Side-chain changes in a nanobody designed against a bacterial transcriptional repressor

The target was a bacterial transcriptional repressor, possibly a single domain of it: MTRDTKQRRAIREVFTREHRPLSTDEVLDAGRMLVPSLGIATVYRTINSLSAEGWIHPVDLPGEPARYERCGKPHHHHFICRGCGLAFDVAACPEDVERLAPPGFAVDAHELVLYGRCPGCCQA

The starting nanobody, numbered sequentially along its chain, was: DVQLVESGGGLVQPGGSLRLSCAASGDIFGILVSGWYRQAPGKQRELVATITYFGRANYADSVKGRFTISRDNAKNTVYLQMNSLRPEDTAVYYCNALKQEDEYPHTVYWGQGTLVTVSS

Here is the predicted structure of the unmutated complex.
């Protein structure tokens, strides 16, 4: 197995295990726990490659750096912790979101972002 | 299963310094955030500082500029450097860690606590 194959595998493992949107810096730091020599240039190159293959996709969160997550996940939303800055997946979806639109408008899609503090940043 | 062990507490004079350590062992993969909390006698436990696995730190207003949280990934240890200590910093200090165990469940682990006494 080549060095590039090993680094690419580590980056894929990070995305598979983290279950949340990740920035390039987060991928680098998490990936270095598996392959200590992992460099930022390899992370950018691999993310671009994985995105072009449709294995990951960008997640645009207002006011946040670019993040990426696995493709093929069920409909979900996101939570941003203002304490630690991490993004988390949220499976729950409000009922009747379409009723927020003005009368006669047809809703095709929605995106929800919650902001708050995660359990590690909440006061007990 | 994660175990957290604090150390470094003790008696110190006002204006002094202490460094607390929180060593993590066990199944530590997936720890996202580590933190320090404190509880003074008769008071509620309060957040002191947090640090993410990639090094982003945040602090309570009462300790900003005096305390520094840091992380040594090779030793799986989180530190709290406490400078310019005041009597109101007297408390039992606890570390914690937020771990992602599965797709959505998150588990919070706590240490046993280490006593810091700031007294002349």
């Amino acid at each position: 197995m080549t060095r590039d194959t090993k680094q690419r595998r580590a980056i894929r493992e990070v995305f598979t295990r983290e279950h949340r949107p990740l920035s390039t810096d987060e991928v680098l730091d998490a990936g270095r726990m598996l392959v200590p020599s992992l460099g930022i240039a390899t992370v950018y190159r691999t993310i671009n490659s994985l995105s072009a293959e449709g294995w990951i996709h960008p997640v645009d969160l207002p006011g946040e750096p670019a993040r990426y997550e696995r493709c093929g996940k069920p409909h979900h939303h996101h939570f941003i912790c203002r304490g630690c800055g991490l993004a988390f997946d949220v499976a729950a979806c409000p009922e009747d979101v379409e009723r927020l639109a003005p009368p006669g408008f047809a809703v095709d899609a929605h995106e929800l972002v919650l902001y708050g503090r995660c359990p590690g940043c909440c006061q007990a | 299963d994660v175990q957290l062990v604090e150390s470094g507490g003790g008696l110190v004079q006002p204006g002094g310094s202490l460094r607390l350590s929180c060593a993590a062992s066990g199944d530590i993969f997936g720890i996202l955030v580590s933190g320090w909390y404190r509880q003074a006698p008769g008071k509620q436990r309060e957040l002191v500082a947090t640090i993410t696995y990639f090094g982003r730190a945040n602090y309570a207003d009462s300790v900003k500029g005096r305390f520094t949280i840091s992380r040594d990934n090779a030793k799986n240890t989180v530190y709290l450097q406490m400078n310019s200590l005041r009597p109101e910093d007297t408390a039992v200090y606890y570390c914690n860690a937020l771990k992602q165990e599965d797709e959505y469940p998150h588990t919070v682990y706590w240490g046993q606590g280490t006593l810091v006494t700031v007294s002349s």

Every structure, gain, loss and tie reported here was computed, not measured.

The first candidate changed Q to L at position 100 in the binder's CDR3, where glutamine lay against target H19. It came out far behind the starting design in the prediction. No reliable binding arrangement emerged, but a polar side chain may suit this histidine-bearing loop better than a hydrocarbon.

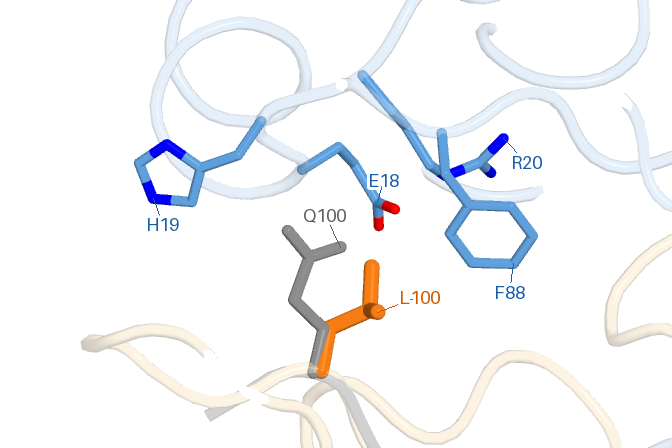
Q to L at position 100, overlaid on the earlier pose near target H19, with the old side chain gray, the new one orange and target residues blue. Only one of the repeated predictions is pictured each time, with dashes for its possible hydrogen bonds; some don't hold up in repeat predictions, and the text doesn't count them.

Next came L to I at position 32 in CDR1, where leucine touched target F88. This candidate ranked worse. Its placement on the target was uncertain, so it is only a guess that branching nearer the backbone spoiled the fit.

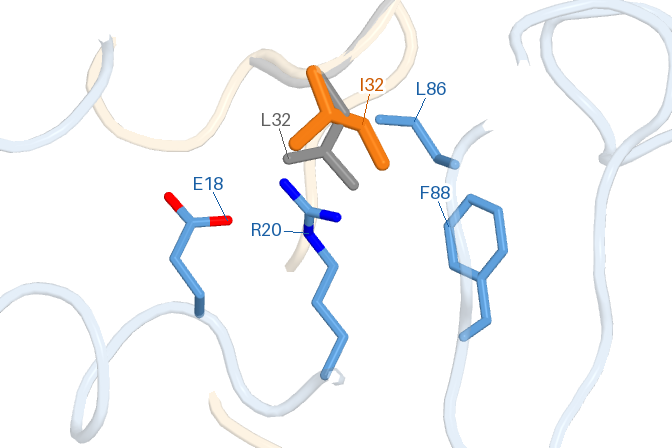
L to I at position 32, overlaid on the earlier pose near target L86 and F88.

In CDR2, F to P at position 54 replaced a ring that rested on target E26, D29 and L86. The candidate ranked far worse, and the model could not place it with confidence. Proline probably gave up the ring's broad surface while constraining the loop.

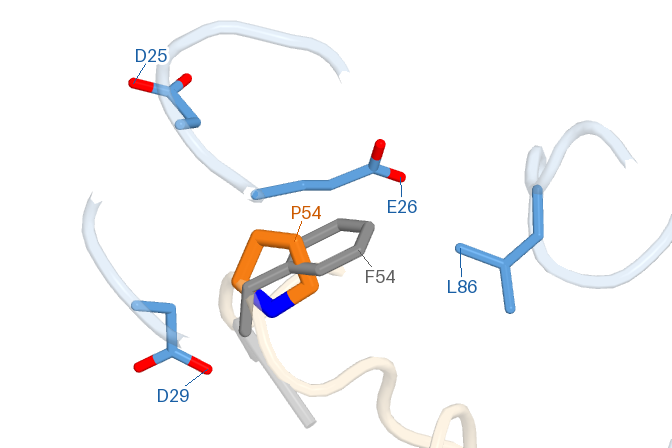
F to P at position 54, with target E26, D29 and L86.

The fourth candidate combined T to M at position 50 and T to S at position 52 in CDR2 with Y to H at position 104 in CDR3. Binder T50 had touched target C121, T52 had touched L86, and Y104 had covered D89 and A91. The prediction put the combination far behind. It gave no dependable structure, and the loss could not be assigned to any one change.

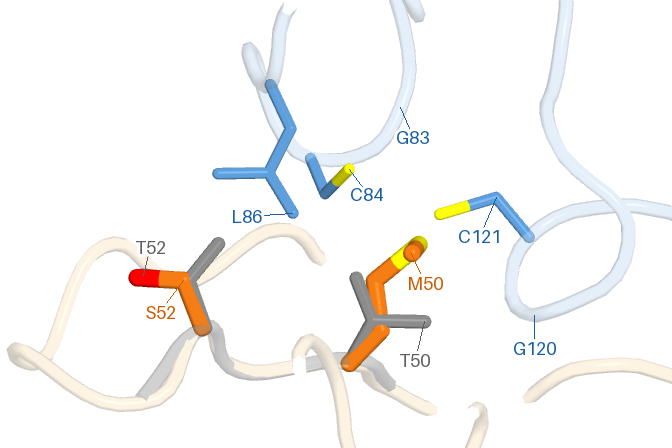
T to M at position 50 and T to S at position 52, overlaid on the earlier pose near target L86 and C121.

The fifth changed V to L at position 33 in CDR1, where valine met target C84 and L86. It ranked better and became the running best. Leucine kept C84 and reached G120 in place of L86, while binder L47 gained target C121 and binder Y104 gained target V90. The longer side chain plausibly improved the seating against this cysteine-rich patch.

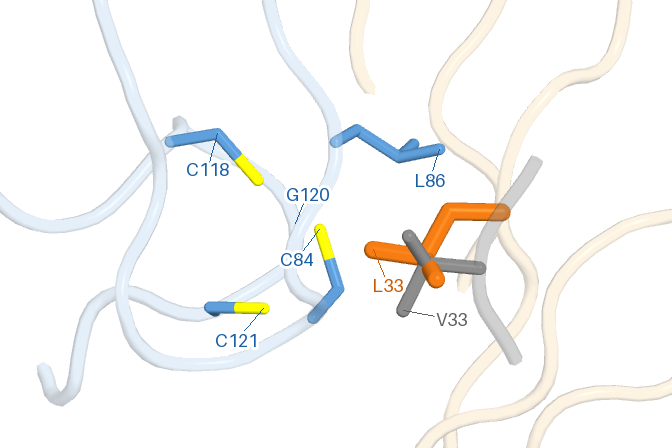
V to L at position 33, with target C84, L86 and G120.

The sixth combined Y to W at position 53, F to Y at position 54 and, in CDR3, V to L at position 108. Binder Y53 had hydrogen-bonded to target E18 and lain against A30 and M33; F54 had touched E26, D29 and L86, and V108 had touched P119. The candidate came out ahead in the prediction, and all three changes were carried forward. W53 kept the tyrosine's contacts and added target R17, Y54 hydrogen-bonded to E26 and traded L86 for A30, and L108 stayed on P119. A broader ring and a hydroxyl facing an acidic helix could both have helped, though their effects were not separated here.

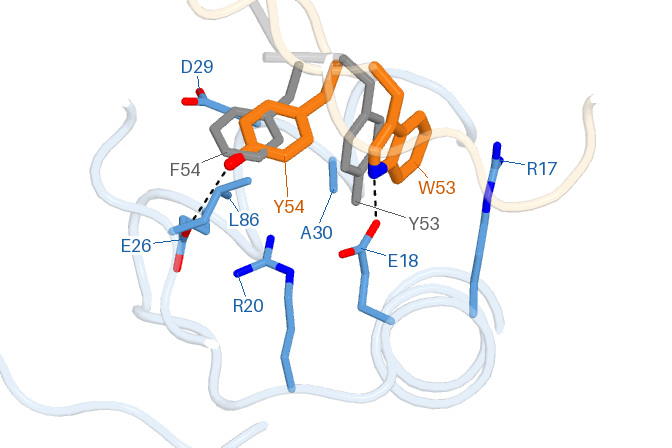
Y to W at position 53 and F to Y at position 54, with target R17, E18, E26, D29 and A30.

The seventh changed N to F at position 96 in CDR3, where asparagine had no consistent contact with the target. Ranking better, it became the running best. F96 lay against target G120, and framework Y37 gained packing there and a hydrogen bond to the target's Q123 backbone. Binder L33 shifted from target G120 to L86, and binder L98 lost target C118. The ring likely filled space over the glycine, which has no side chain to obstruct it.

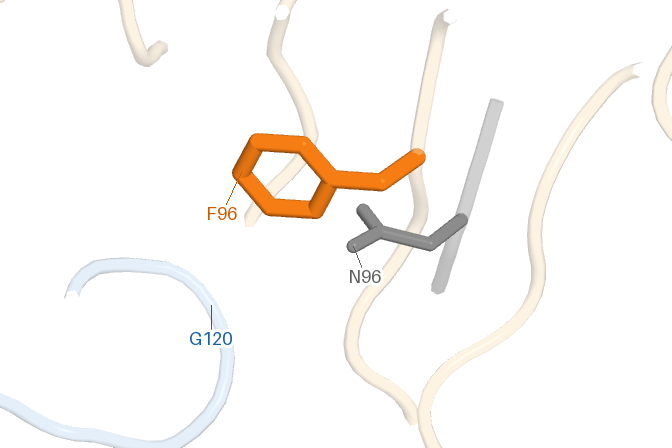
N to F at position 96, with target G120.

The eighth changed Y to V at position 54. Tyrosine had been hydrogen-bonding to target R20 and E26 and covering E26, D29 and A30. This candidate fell far behind the running best in the prediction. Valine touched only D29, and neighboring binder W53 lost its hydrogen bond to target E18 and its contact with M33. As with proline, a small side chain apparently could not span the helix surface.

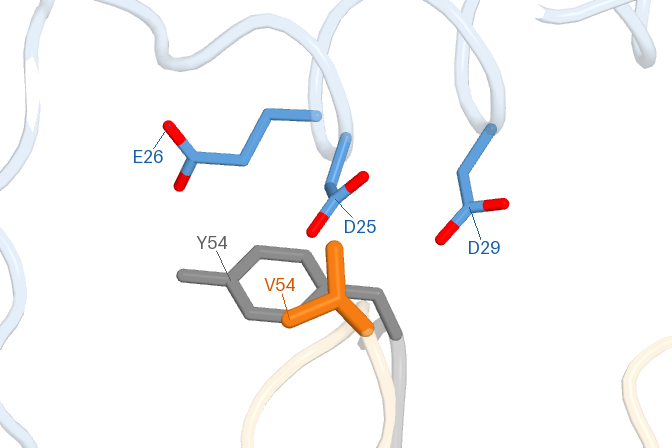
Y to V at position 54, with the earlier binder overlaid on the new pose near target E26 and D29.

The ninth changed E to D at position 103 in CDR3, where glutamate touched target H19. The ranking was essentially unchanged, and glutamate was kept. The shorter aspartate made no persistent contact, suggesting that this touch on H19 contributed little at that stage.

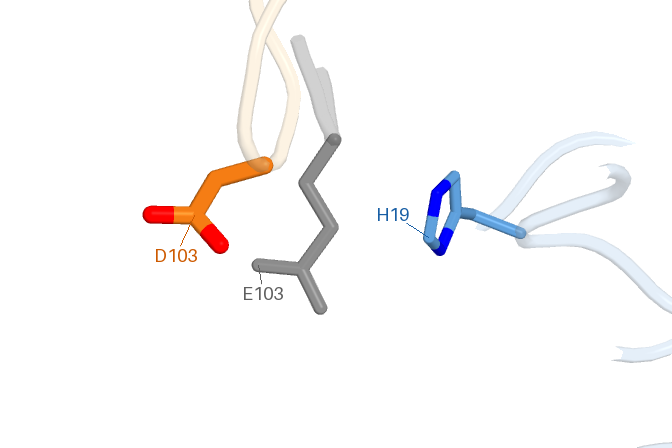
E to D at position 103, with target H19.

The tenth combined F to S at position 29 in CDR1 with L to F at position 98 and P to T at position 105 in CDR3. Binder F29 had touched target R17, L98 had touched P119, and P105 had no regular partner. The prediction placed it ahead, making it the running best. S29 and T105 made no lasting contacts, but F98 spread over target F88, C118, P119 and G120. Binder Q100 gained a hydrogen bond to the target's H19 backbone, Y37 reached target A124 and Y54 reached target M33, while contacts with target L86 and the C84 backbone were lost. Fuller nonpolar packing by F98 was a plausible cause, although that change was never tested alone.

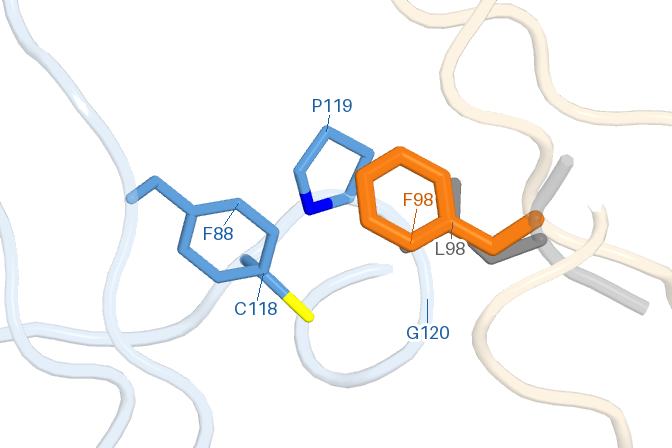
L to F at position 98, with target F88, C118, P119 and G120.

The eleventh changed R to N at position 56 in CDR2, where arginine formed a salt bridge with target D29. It ranked worse than the running best. Asparagine only grazed target C84, and binder Y54 lost target M33. The short, neutral side chain presumably could not replace a positive charge beside the acidic helix.

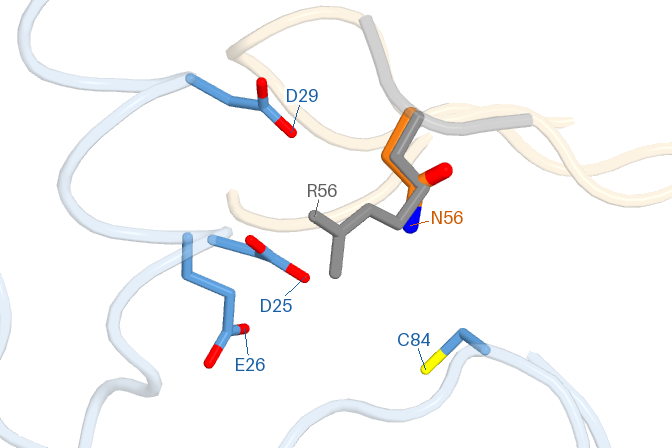
R to N at position 56, with target D29 and C84.

The twelfth combined W to Y at position 53, Y to F at position 54 and E to D at position 103. Binder W53 had engaged target E18, A30 and M33, and Y54 had hydrogen-bonded to R20 and E26. Binder E103 by now touched target H19, formed a salt bridge with K73 and sat near the like-charged D89. The combination came out behind in the prediction. Y53 kept the same partners, and D103 retained the salt bridge and hydrogen-bonded to H19, but F54 lacked the tyrosine's hydrogen bonds. Either ring change might have been responsible.

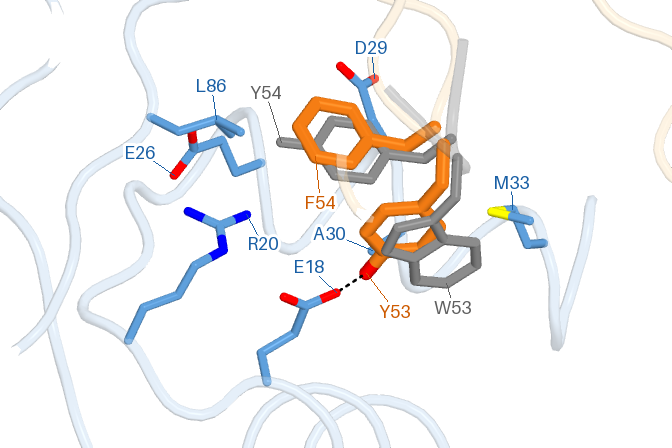
W to Y at position 53 and Y to F at position 54, with target E18, R20, E26 and M33.

The thirteenth changed F to W at position 98, where phenylalanine covered target F88, C118, P119 and G120. It ranked far worse. Tryptophan touched the same residues, but binder Q100 lost its hydrogen bond to target H19, E103 lost packing on target K73, and Y37 lost target A124. The larger ring may have pushed its surroundings out of place.

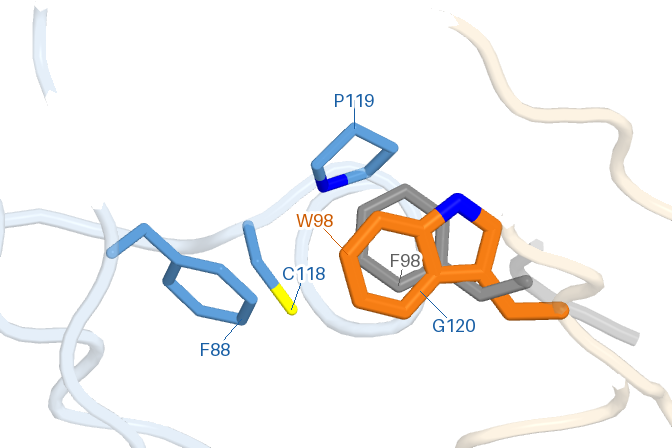
F to W at position 98, with target F88, C118, P119 and G120.

The fourteenth combined L to T at position 33, R to Y at position 56 and E to L at position 103. Binder L33 had rested on target C84, while R56 and E103 had formed salt bridges with target D29 and K73. In the prediction it finished far behind. T33 only brushed target L86, Y56 scarcely reached C84, and L103 kept H19 alone; binder Q100 also lost its hydrogen bond. Losing both salt bridges and the leucine's packing probably mattered, in unknown proportions.

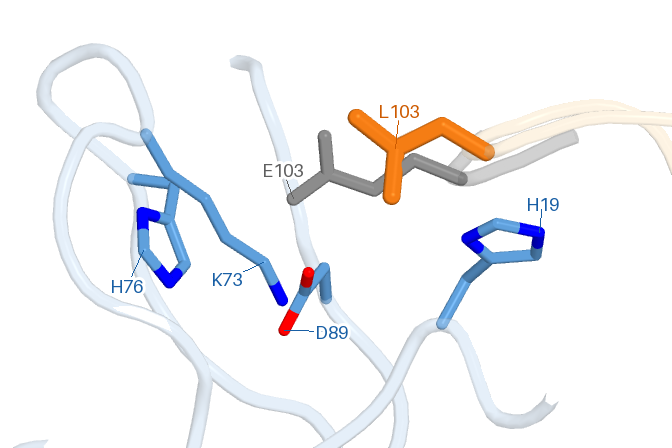
E to L at position 103, with target H19, K73 and D89.

The fifteenth changed W to Y at position 53, where tryptophan hydrogen-bonded to target E18 and lay against A30 and M33. This candidate ranked worse. Tyrosine kept those contacts, so the local chemistry did not explain the result, although binder Y37 lost its hold on target Q123 and A124. This change alone could have accounted for the twelfth candidate's decline, leaving the value of the Y54 hydroxyl unsettled.

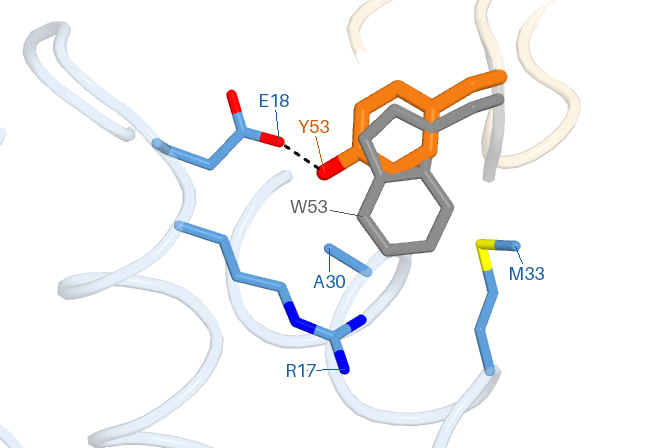
W to Y at position 53, with target E18, A30 and M33.

The best design overall was the tenth candidate, which ranked far better than the start and had a confidently predicted interface: DVQLVESGGGLVQPGGSLRLSCAASGDISGILLSGWYRQAPGKQRELVATITWYGRANYADSVKGRFTISRDNAKNTVYLQMNSLRPEDTAVYYCFAFKQEDEYTHTLYWGQGTLVTVSS

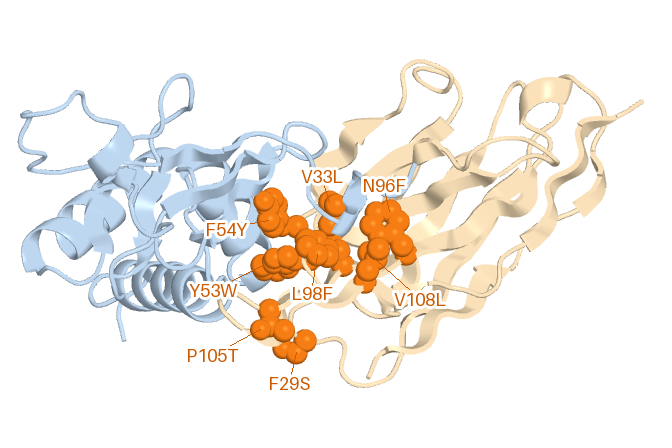
The final complex, with the target pale blue, the binder pale orange and side chains that differ from the start as orange spheres.

Against this target, the predictions favor large aromatic residues in CDR2: binder W53 against target E18, A30 and M33, and binder Y54 across target E26 and D29, with R56 supplying a positive partner for D29. Around the target's cysteines and G120, they favor nonpolar packing from binder L33, F96 and F98, alongside framework Y37 and R45 hydrogen-bonding to the backbone near the target's C-terminus. They also favor a polar Q at binder position 100 beside target H19 and, more tentatively, an acidic residue at 103 near target K73. They disfavor proline or valine at binder position 54, tyrosine in place of W53, loss of the charge at 56, leucine at 100, isoleucine at 32 and a ring as large as tryptophan at 98.